Designing a minibinder against a Chitinophagaceae phosphopantetheine binding protein

The target is a phosphopantetheine binding protein from Chitinophagaceae, possibly a single domain of it.

Target sequence: MEVKDKIRAFIVKNMSVWDDDIVLADTDNIFEKGFVNSLFAMQLLNFAEQEFNITIDNSEIDIANFSSVSNMEQLVTRKLLLLHAR

Starting binder sequence: MRRSEEERLEELKRLHREEFERYMGPEEAERFLRVIRSERQLRAAARFAAATGDGRELGERLERILQ

Co-folded model of the target and the binder:
Amino acid sequence: MEVKDKIRAFIVKNMSVWDDDIVLADTDNIFEKGFVNSLFAMQLLNFAEQEFNITIDNSEIDIANFSSVSNMEQLVTRKLLLLHAR
Amino acid sequence: MRRSEEERLEELKRLHREEFERYMGPEEAERFLRVIRSERQLRAAARFAAATGDGRELGERLERILQ
């Protein structure tokens, strides 16, 4: 499974939605749309570090980095490239 | 040694458990606190909560305590 697919599956599993027609778009801000609460961002941080074996720095701990599938994919991909750079 | 950091983290979780339970209920608070593995992550949770309206009061209080 690709990075984006793993992130999307984790968010979808945890979404609190009141309308069955709601579909998560990669660019949706999941906090502003009310799909999850703000404390879920910490669960996303833990998920990302555990699932991808990366460490997210204090400077990267910003709710914007966790607000959408696309933003998280960009952060994770950047961290993975830095981890494997030699 | 990591032992004192783990003891401190568990103490902070214990001291603030009731506040998390007020915001998300006892079952959700337990699951949430179980995924926090460091004081860094607890501080991150406080910062995230403070950034939005649904957990702002909890987040701002925790930020003051954790400084």
């Amino acid at each position: 499974m690709e990075v984006k697919d793993k992130i999307r599956a984790f968010i979808v599993k945890n979404m609190s939605v009141w309308d069955d027609d709601i579909v998560l778009a990669d660019t949706d801000n999941i906090f502003e749309k009310g799909f999850v609460n703000s404390l879920f961002a910490m669960q996303l941080l833990n998920f990302a570090e555990q699932e991808f074996n990366i460490t997210i720095d204090n400077s990267e701990i910003d709710i914007a980095n966790f607000s959408s599938v696309s933003n998280m994919e960009q952060l994770v991909t950047r961290k993975l490239l830095l981890l494997h750079a030699r | 040694m990591r032992r004192s950091e783990e003891e401190r983290l568990e103490e902070l979780k214990r001291l603030h458990r009731e506040e998390f339970e007020r915001y998300m209920g006892p079952e959700e608070a337990e699951r949430f606190l179980r995924v926090i593995r460091s004081e860094r992550q607890l501080r991150a949770a406080a910062r995230f909560a403070a950034a939005t309206g649904d957990g702002r009061e909890l987040g701002e209080r925790l930020e003051r305590i954790l400084q």

All structures and outcomes here are computed rather than measured, so real binding may differ.

1. How does F48M+D54Y bind compared with the starting design? In binder helix 3, Phe48 rests against target Ala41, Met42, Ile61, Asp62, Ile63 and Phe66, while Asp54 in the following loop hydrogen bonds to the side chain and backbone of target Ser38. Prediction: It binds more weakly, and the starting design remains the running best. No reliable bound structure emerges. Losing a ring suited to a hydrophobic patch could be responsible, as could losing a carboxylate that accepts hydrogen bonds.

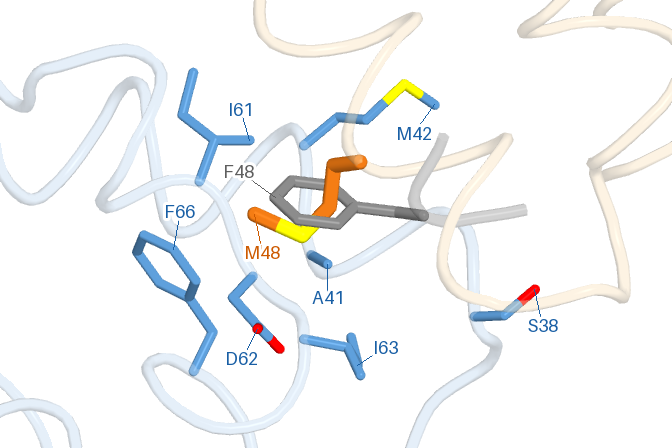
F48M is shown near target Met42, Ile61, Ile63 and Phe66, with the old side chain gray, the new one orange and target residues blue. These views use one predicted model apiece and draw its polar contacts as dashes; the text counts only contacts that most of the models share.

2. Can I order Q41L+R47N without worrying about losing binding? Both sit in binder helix 3, where Gln41 touches target Met42 and Arg47 grazes target Asn58 and Ile61. Prediction: No, binding likely drops. The mutant cannot be placed on the target with confidence, so contacts offer no explanation. Asparagine's poor fit to helices is one possible cause.

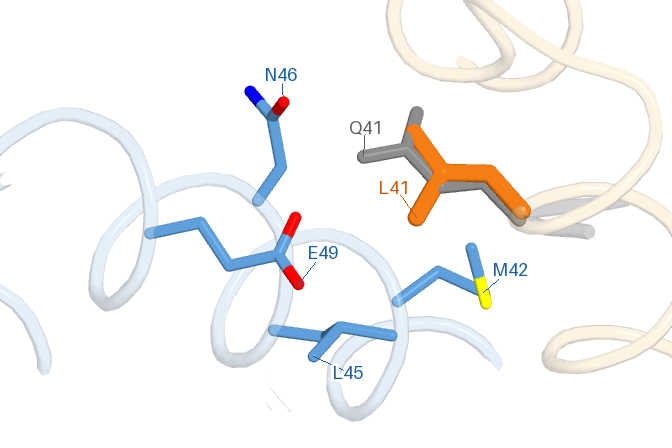
Q41L is shown beside target Met42, Leu45, Asn46 and Glu49.

3. Does R40Y+F48D+A51M+G55P compromise recognition of the target? Binder Arg40 forms a salt bridge with target Glu49 and a hydrogen bond to the target's Ile56 backbone. Binder Phe48 covers the hydrophobic patch, Ala51 meets target Ile63, and Gly55 brushes target Ser38. Prediction: Yes, recognition is severely compromised. There is no dependable pose. Putting a charged aspartate against the patch is a plausible cause, though any of these substitutions may contribute.

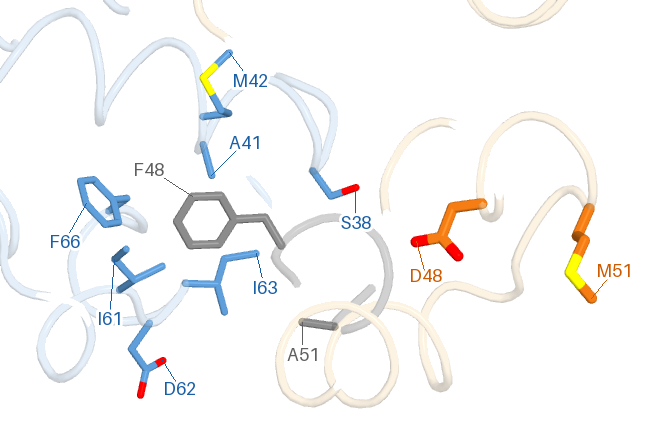
F48D and A51M are overlaid on the earlier design's pose, near target Met42, Ile61, Ile63 and Phe66.

4. How does R40W+Q41N bind compared with the running best? It replaces binder Arg40, the partner of target Glu49 and Ile56, and binder Gln41, which lies against target Met42. Prediction: It binds more weakly. Its placement is uncertain, but tryptophan cannot form the salt bridge, and the shorter asparagine may offer target Met42 less surface.

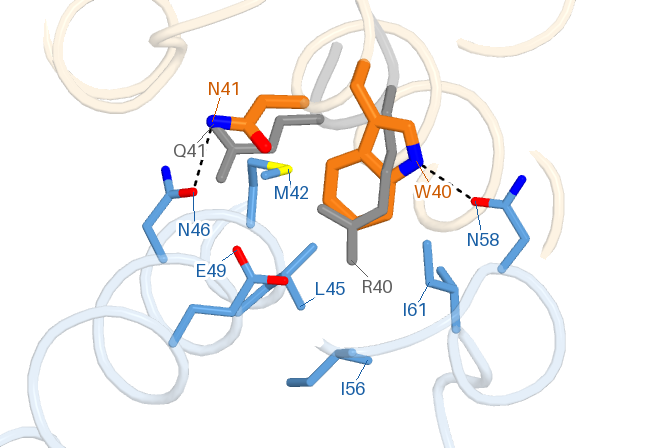
R40W and Q41N appear with target Met42, Glu49, Ile56 and Asn58.

5. Is R31E+F32M+V35L+Q41L safe to order without losing binding? In binder helix 2, Arg31 has no lasting target contact, Phe32 lies against target Leu39 and Met42, and Val35 only just reaches target Met42, Gln43 and Asn46. Binder Gln41 also touches target Met42. Prediction: Yes, binding should improve greatly, and this mutant becomes the running best. Binder Glu31 now meets target Leu39, Met32 adds target Ser38 to the old ring's partners, Leu35 settles against the residues valine only grazed, and Leu41 keeps target Met42. Elsewhere, binder Glu28 reaches target Leu39, Arg37 hydrogen bonds to target Asn46, and Arg40 touches target Thr55. Binder Ile36, Phe48 and Ala49 lose target Met42, Asp62 and Leu39, respectively. The new nonpolar side chains probably fit better around target Met42, but no single substitution earns the credit, and Q41L also appears in the weaker-scoring mutant 2.

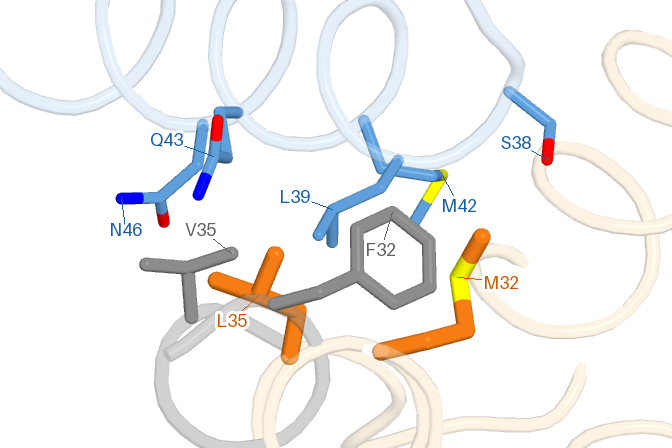
F32M and V35L are shown with target Ser38, Leu39, Met42, Gln43 and Asn46.

6. Does E6R+P26R compromise recognition? Neither Glu6 in binder helix 1 nor Pro26 in helix 2 touches the target consistently. Prediction: No, recognition improves, and both substitutions join the running best. The arginines make no lasting contact either, so the interface does not explain the gain. An effect on the binder's fold or overall charge is possible.

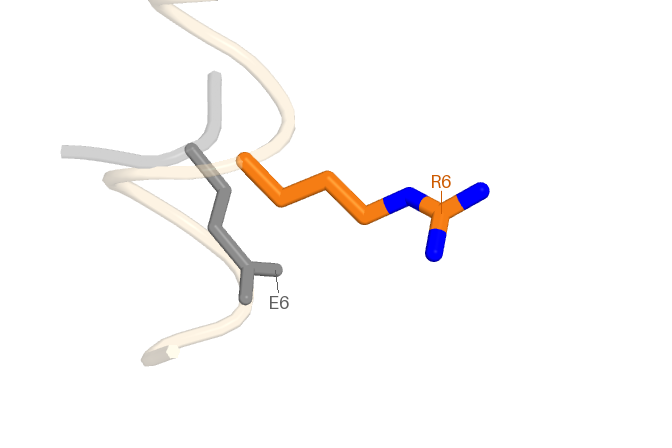
E6R is shown, with no target residue near enough to draw.

7. How does A49M+E63L bind relative to the running best? Binder Ala49 in helix 3 skims target Ser38, and binder Glu63 in helix 4 has no regular target partner. Prediction: It binds about as well, and is not carried forward. Binder Met49 and Asp54 now press against target Ser38, but binder Tyr23 loses a hydrogen bond to that serine and Met24 leaves target Leu39. The gains and losses may cancel.

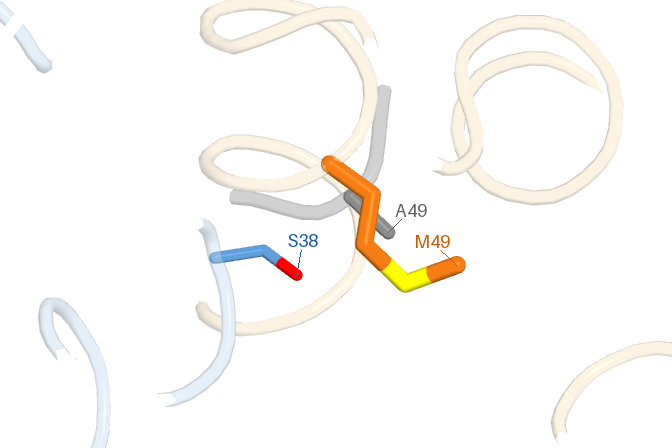
A49M is shown next to target Ser38.

8. Can I order L41N+A44P and expect to keep binding? In helix 3, binder Leu41 touches target Met42 and binder Ala44 touches target Ile61. Prediction: No, binding likely drops sharply. No convincing complex is modelled. Proline lacks the backbone hydrogen donor a helix needs and may distort helix 3, while asparagine puts a polar group where leucine met a nonpolar partner.

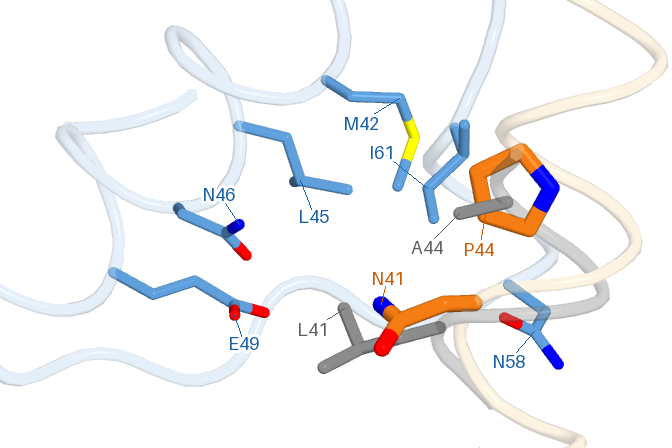
A44P and L41N appear near target Met42, Leu45, Asn58 and Ile61.

9. Does A49M+G55A impair recognition? Binder Ala49 lightly touches target Ser38, and Gly55, in the loop after helix 3, now has no stable target contact. Prediction: No, recognition improves, making this the running best. Binder Met49 meets target Ser38, the other contacts shift as in mutant 7, and Ala55 gains no partner. Since both mutants share A49M, the difference lies in adding G55A or omitting E63L. Alanine might steady the loop, but the contacts cannot settle the matter.

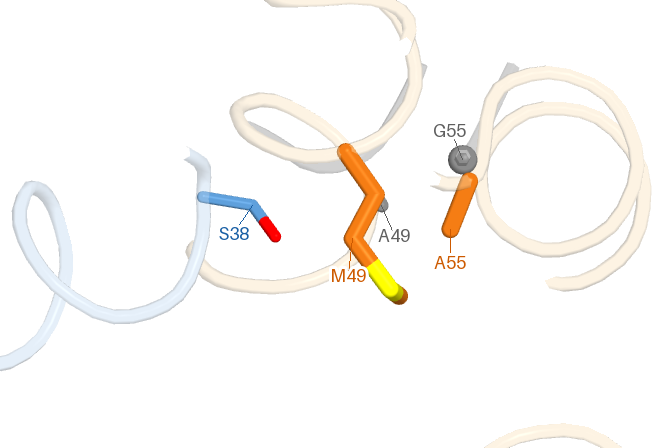
A49M and G55A are shown with target Ser38.

10. How does E31I+R43Y bind compared with the running best? Binder Glu31 in helix 2 leans on target Leu39, and binder Arg43 in helix 3 on target Asn58. Prediction: It binds much as the running best does, and is set aside. Both new side chains keep those partners, although the backbone of binder Arg40 loses a hydrogen bond to target Asn58. These positions seem to supply contact surface without needing a particular charge.

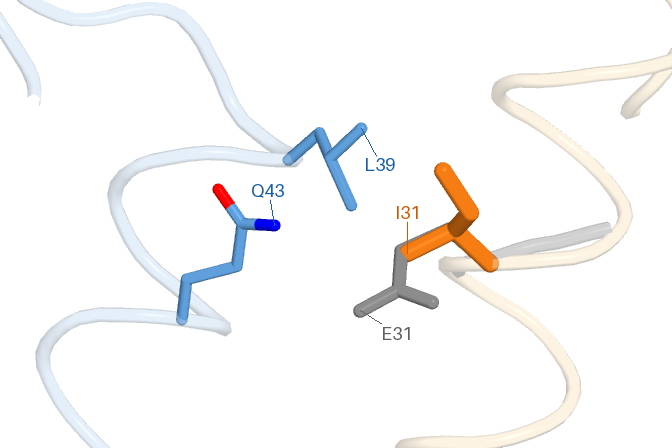
E31I is shown beside target Leu39 and Gln43.

11. Can I order A44L+R47K without risking binding? Binder Ala44 and Arg47, a turn apart in helix 3, both touch target Ile61, and the arginine also hydrogen bonds to its backbone. Prediction: No, binding likely falls. Binder Leu44 reaches target Leu45 and Asn58 as well as Ile61. Binder Lys47 keeps the contact but not the hydrogen bond, and Arg40 loses its backbone bond to target Asn58. Leucine may crowd a close approach, so that the extra packing fails to repay the lost bonds.

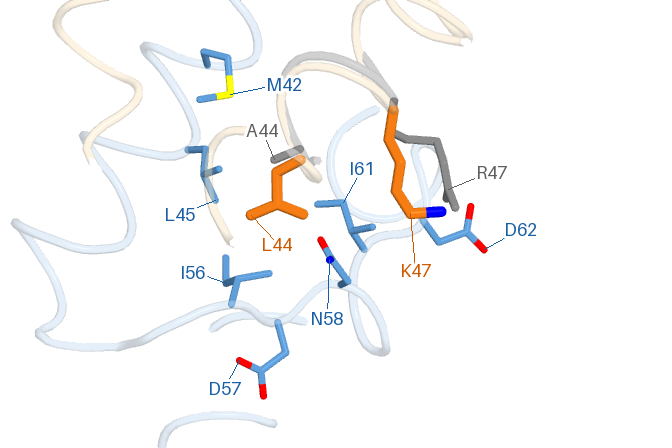
A44L and R47K appear with target Leu45, Asn58, Ile61 and Asp62.

12. Does E28D+L41I compromise recognition? Binder Glu28 in helix 2 contacts target Leu39, and binder Leu41 contacts target Met42. Prediction: No, recognition is essentially unaffected, and the running best stays. Binder Asp28 still reaches target Leu39, while Ile41 only brushes target Met42, Leu45 and Glu49. Preserving each side chain's chemical character may be enough despite the looser fit.

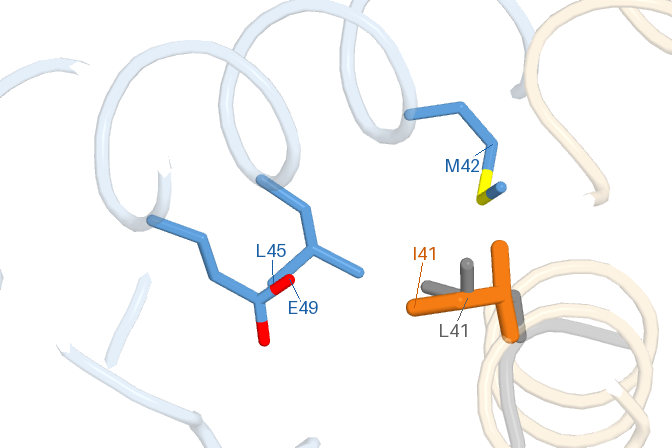
L41I is shown near target Met42, Leu45 and Glu49.

13. How does R47M+T52I compare with the running best in binding? Binder Arg47 touches target Ile61 and bonds to its backbone, while Thr52, late in helix 3, now rests on target Phe31 and Asn37. Prediction: It binds about equally, and is not kept. Binder Met47 touches target Ile61 and Asp62 without the hydrogen bond, Ile52 adds target Ser38 and Ile63, and Phe48 loses a contact with target Leu45. The arginine's bond appears either dispensable or replaceable by added packing.

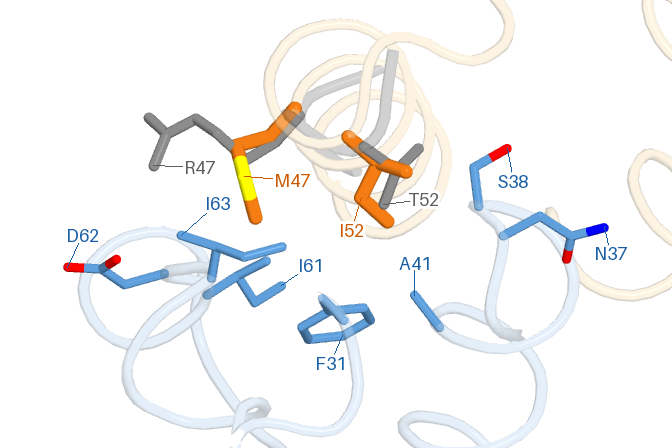
T52I and R47M are shown with target Phe31, Asn37, Ser38, Ile61, Asp62 and Ile63.

14. Is A51P+D54M safe to order without losing binding? Binder Ala51 in helix 3 touches target Ile63, and Asp54 in the loop holds target Ser38 through packing and hydrogen bonds. Prediction: No, binding likely drops a great deal. Neither new residue keeps a steady contact, binder Met49 loses target Ser38, and Thr52 loses target Phe31. Proline may disturb the helix end, and methionine cannot reproduce aspartate's hydrogen bonds.

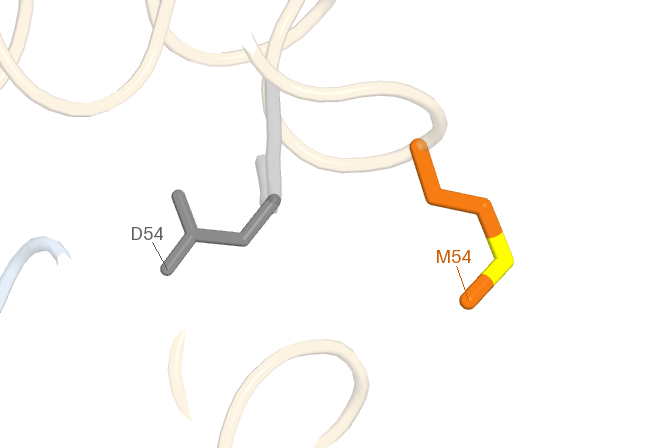
D54M is shown with the old binder overlaid on the new pose and no target residue close enough to draw.

15. Does S4R+E39L compromise recognition? Binder Ser4 in helix 1 and Glu39 in helix 3 both lack persistent target contacts. Prediction: Yes, recognition is badly compromised. No trustworthy pose results, and the old contacts do not explain why. Both residues lie near helix starts, where serine and glutamate often add stability, so the binder's own fold may suffer.

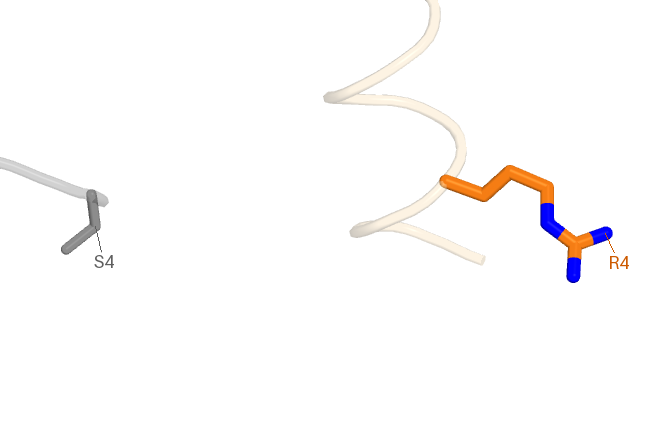
S4R is overlaid on the earlier design's pose, with no target residue close enough to draw.

16. How does M24A+R40H+L41S+A51E bind compared with the running best? Binder Met24 in helix 1 grazes target Ser38, and Arg40 engages target Glu49, Thr55, Ile56 and Asn58. Binder Leu41 and Ala51 touch target Met42 and Ile63, respectively. Prediction: It binds more weakly. Binder His40 hydrogen bonds to target Ile56 and Asn58 and touches Asp57, but lacks the salt bridge. Binder Ala24 has no steady contact, and Ser41 scarcely reaches target Met42. Binder Glu51 bonds to the target's Ile63 backbone but sits near target Asp62. Repulsion between those acids, the missing salt bridge and thinner packing could all contribute.

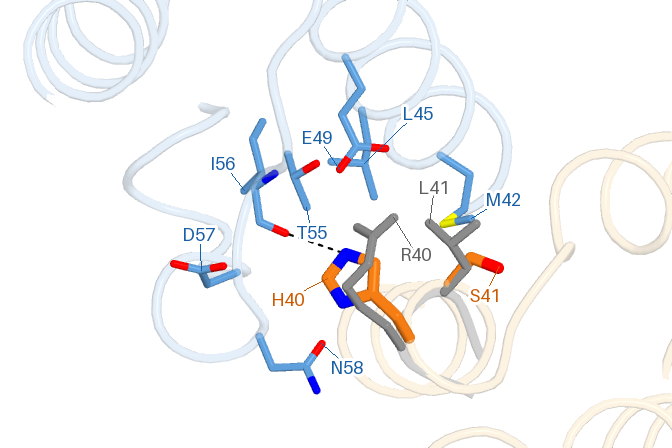
R40H and L41S appear with target Met42, Glu49, Ile56, Asp57 and Asn58.

17. Can I order R40N+L41V+R43Q+F48Q without worrying about binding? Along helix 3, binder Arg40 pairs with target Glu49, Leu41 meets target Met42, and Arg43 meets target Asn58. Binder Phe48 nestles among target Ser38, Ala41, Met42, Leu45, Ile61, Ile63 and Phe66. Prediction: No, binding likely falls steeply. The bound arrangement is too uncertain to read. Trading both the aromatic anchor and the salt bridge for neutral amides is a likely reason.

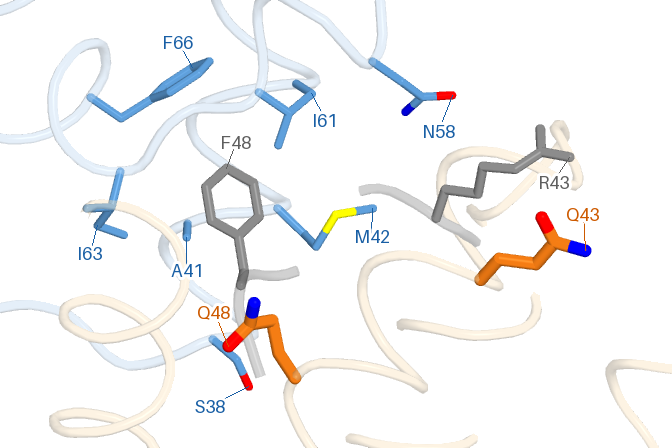
F48Q and R43Q are overlaid on the earlier design's pose, near target Met42, Asn58, Ile61, Ile63 and Phe66.

The best design overall is mutant 9, which carries E6R+P26R+R31E+F32M+V35L+Q41L+A49M+G55A relative to the start. It is predicted to bind far better than the starting design, with a confidently modelled interface.

Final binder sequence: MRRSERERLEELKRLHREEFERYMGREEAEEMLRLIRSERLLRAAARFMAATGDARELGERLERILQ

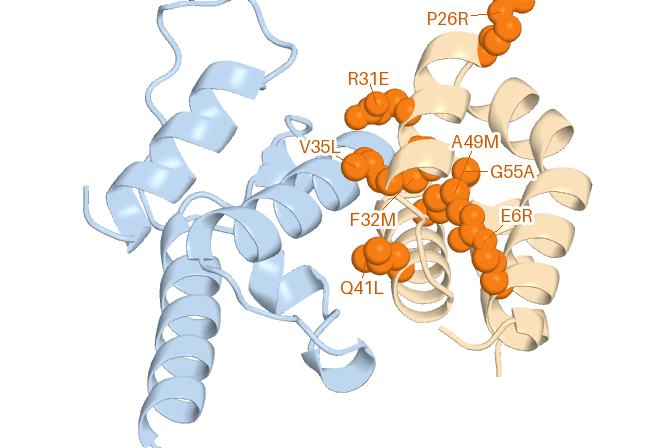
The whole final complex shows the target in pale blue, the binder in pale orange and the side chains that differ from the start as orange spheres.

The predictions favor a binder whose helix 3 presents an aromatic Phe48 to the hydrophobic patch around target Met42, Ile61, Ile63 and Phe66. Small alanines at binder positions 44, 45 and 51 flank it, and nonpolar Met32, Leu35 and Leu41 gather around target Met42. Polar contacts frame this core: binder Arg40 pairs with target Glu49, Arg37 bonds to target Asn46, and Asp54 bonds to target Ser38, with binder Met49 alongside. Binder positions 28, 31, 43, 47 and 52 appear more tolerant. Because every mutant combines substitutions, these individual preferences remain inferences.

The predictions disfavor replacing binder Phe48, Arg40 or Asp54, putting proline in helix 3, adding bulk at position 44, using small polar residues at 41, or placing an acid near target Asp62. They also favor keeping binder Arg6, Arg26, Ser4 and Glu39, even though none steadily touches the target.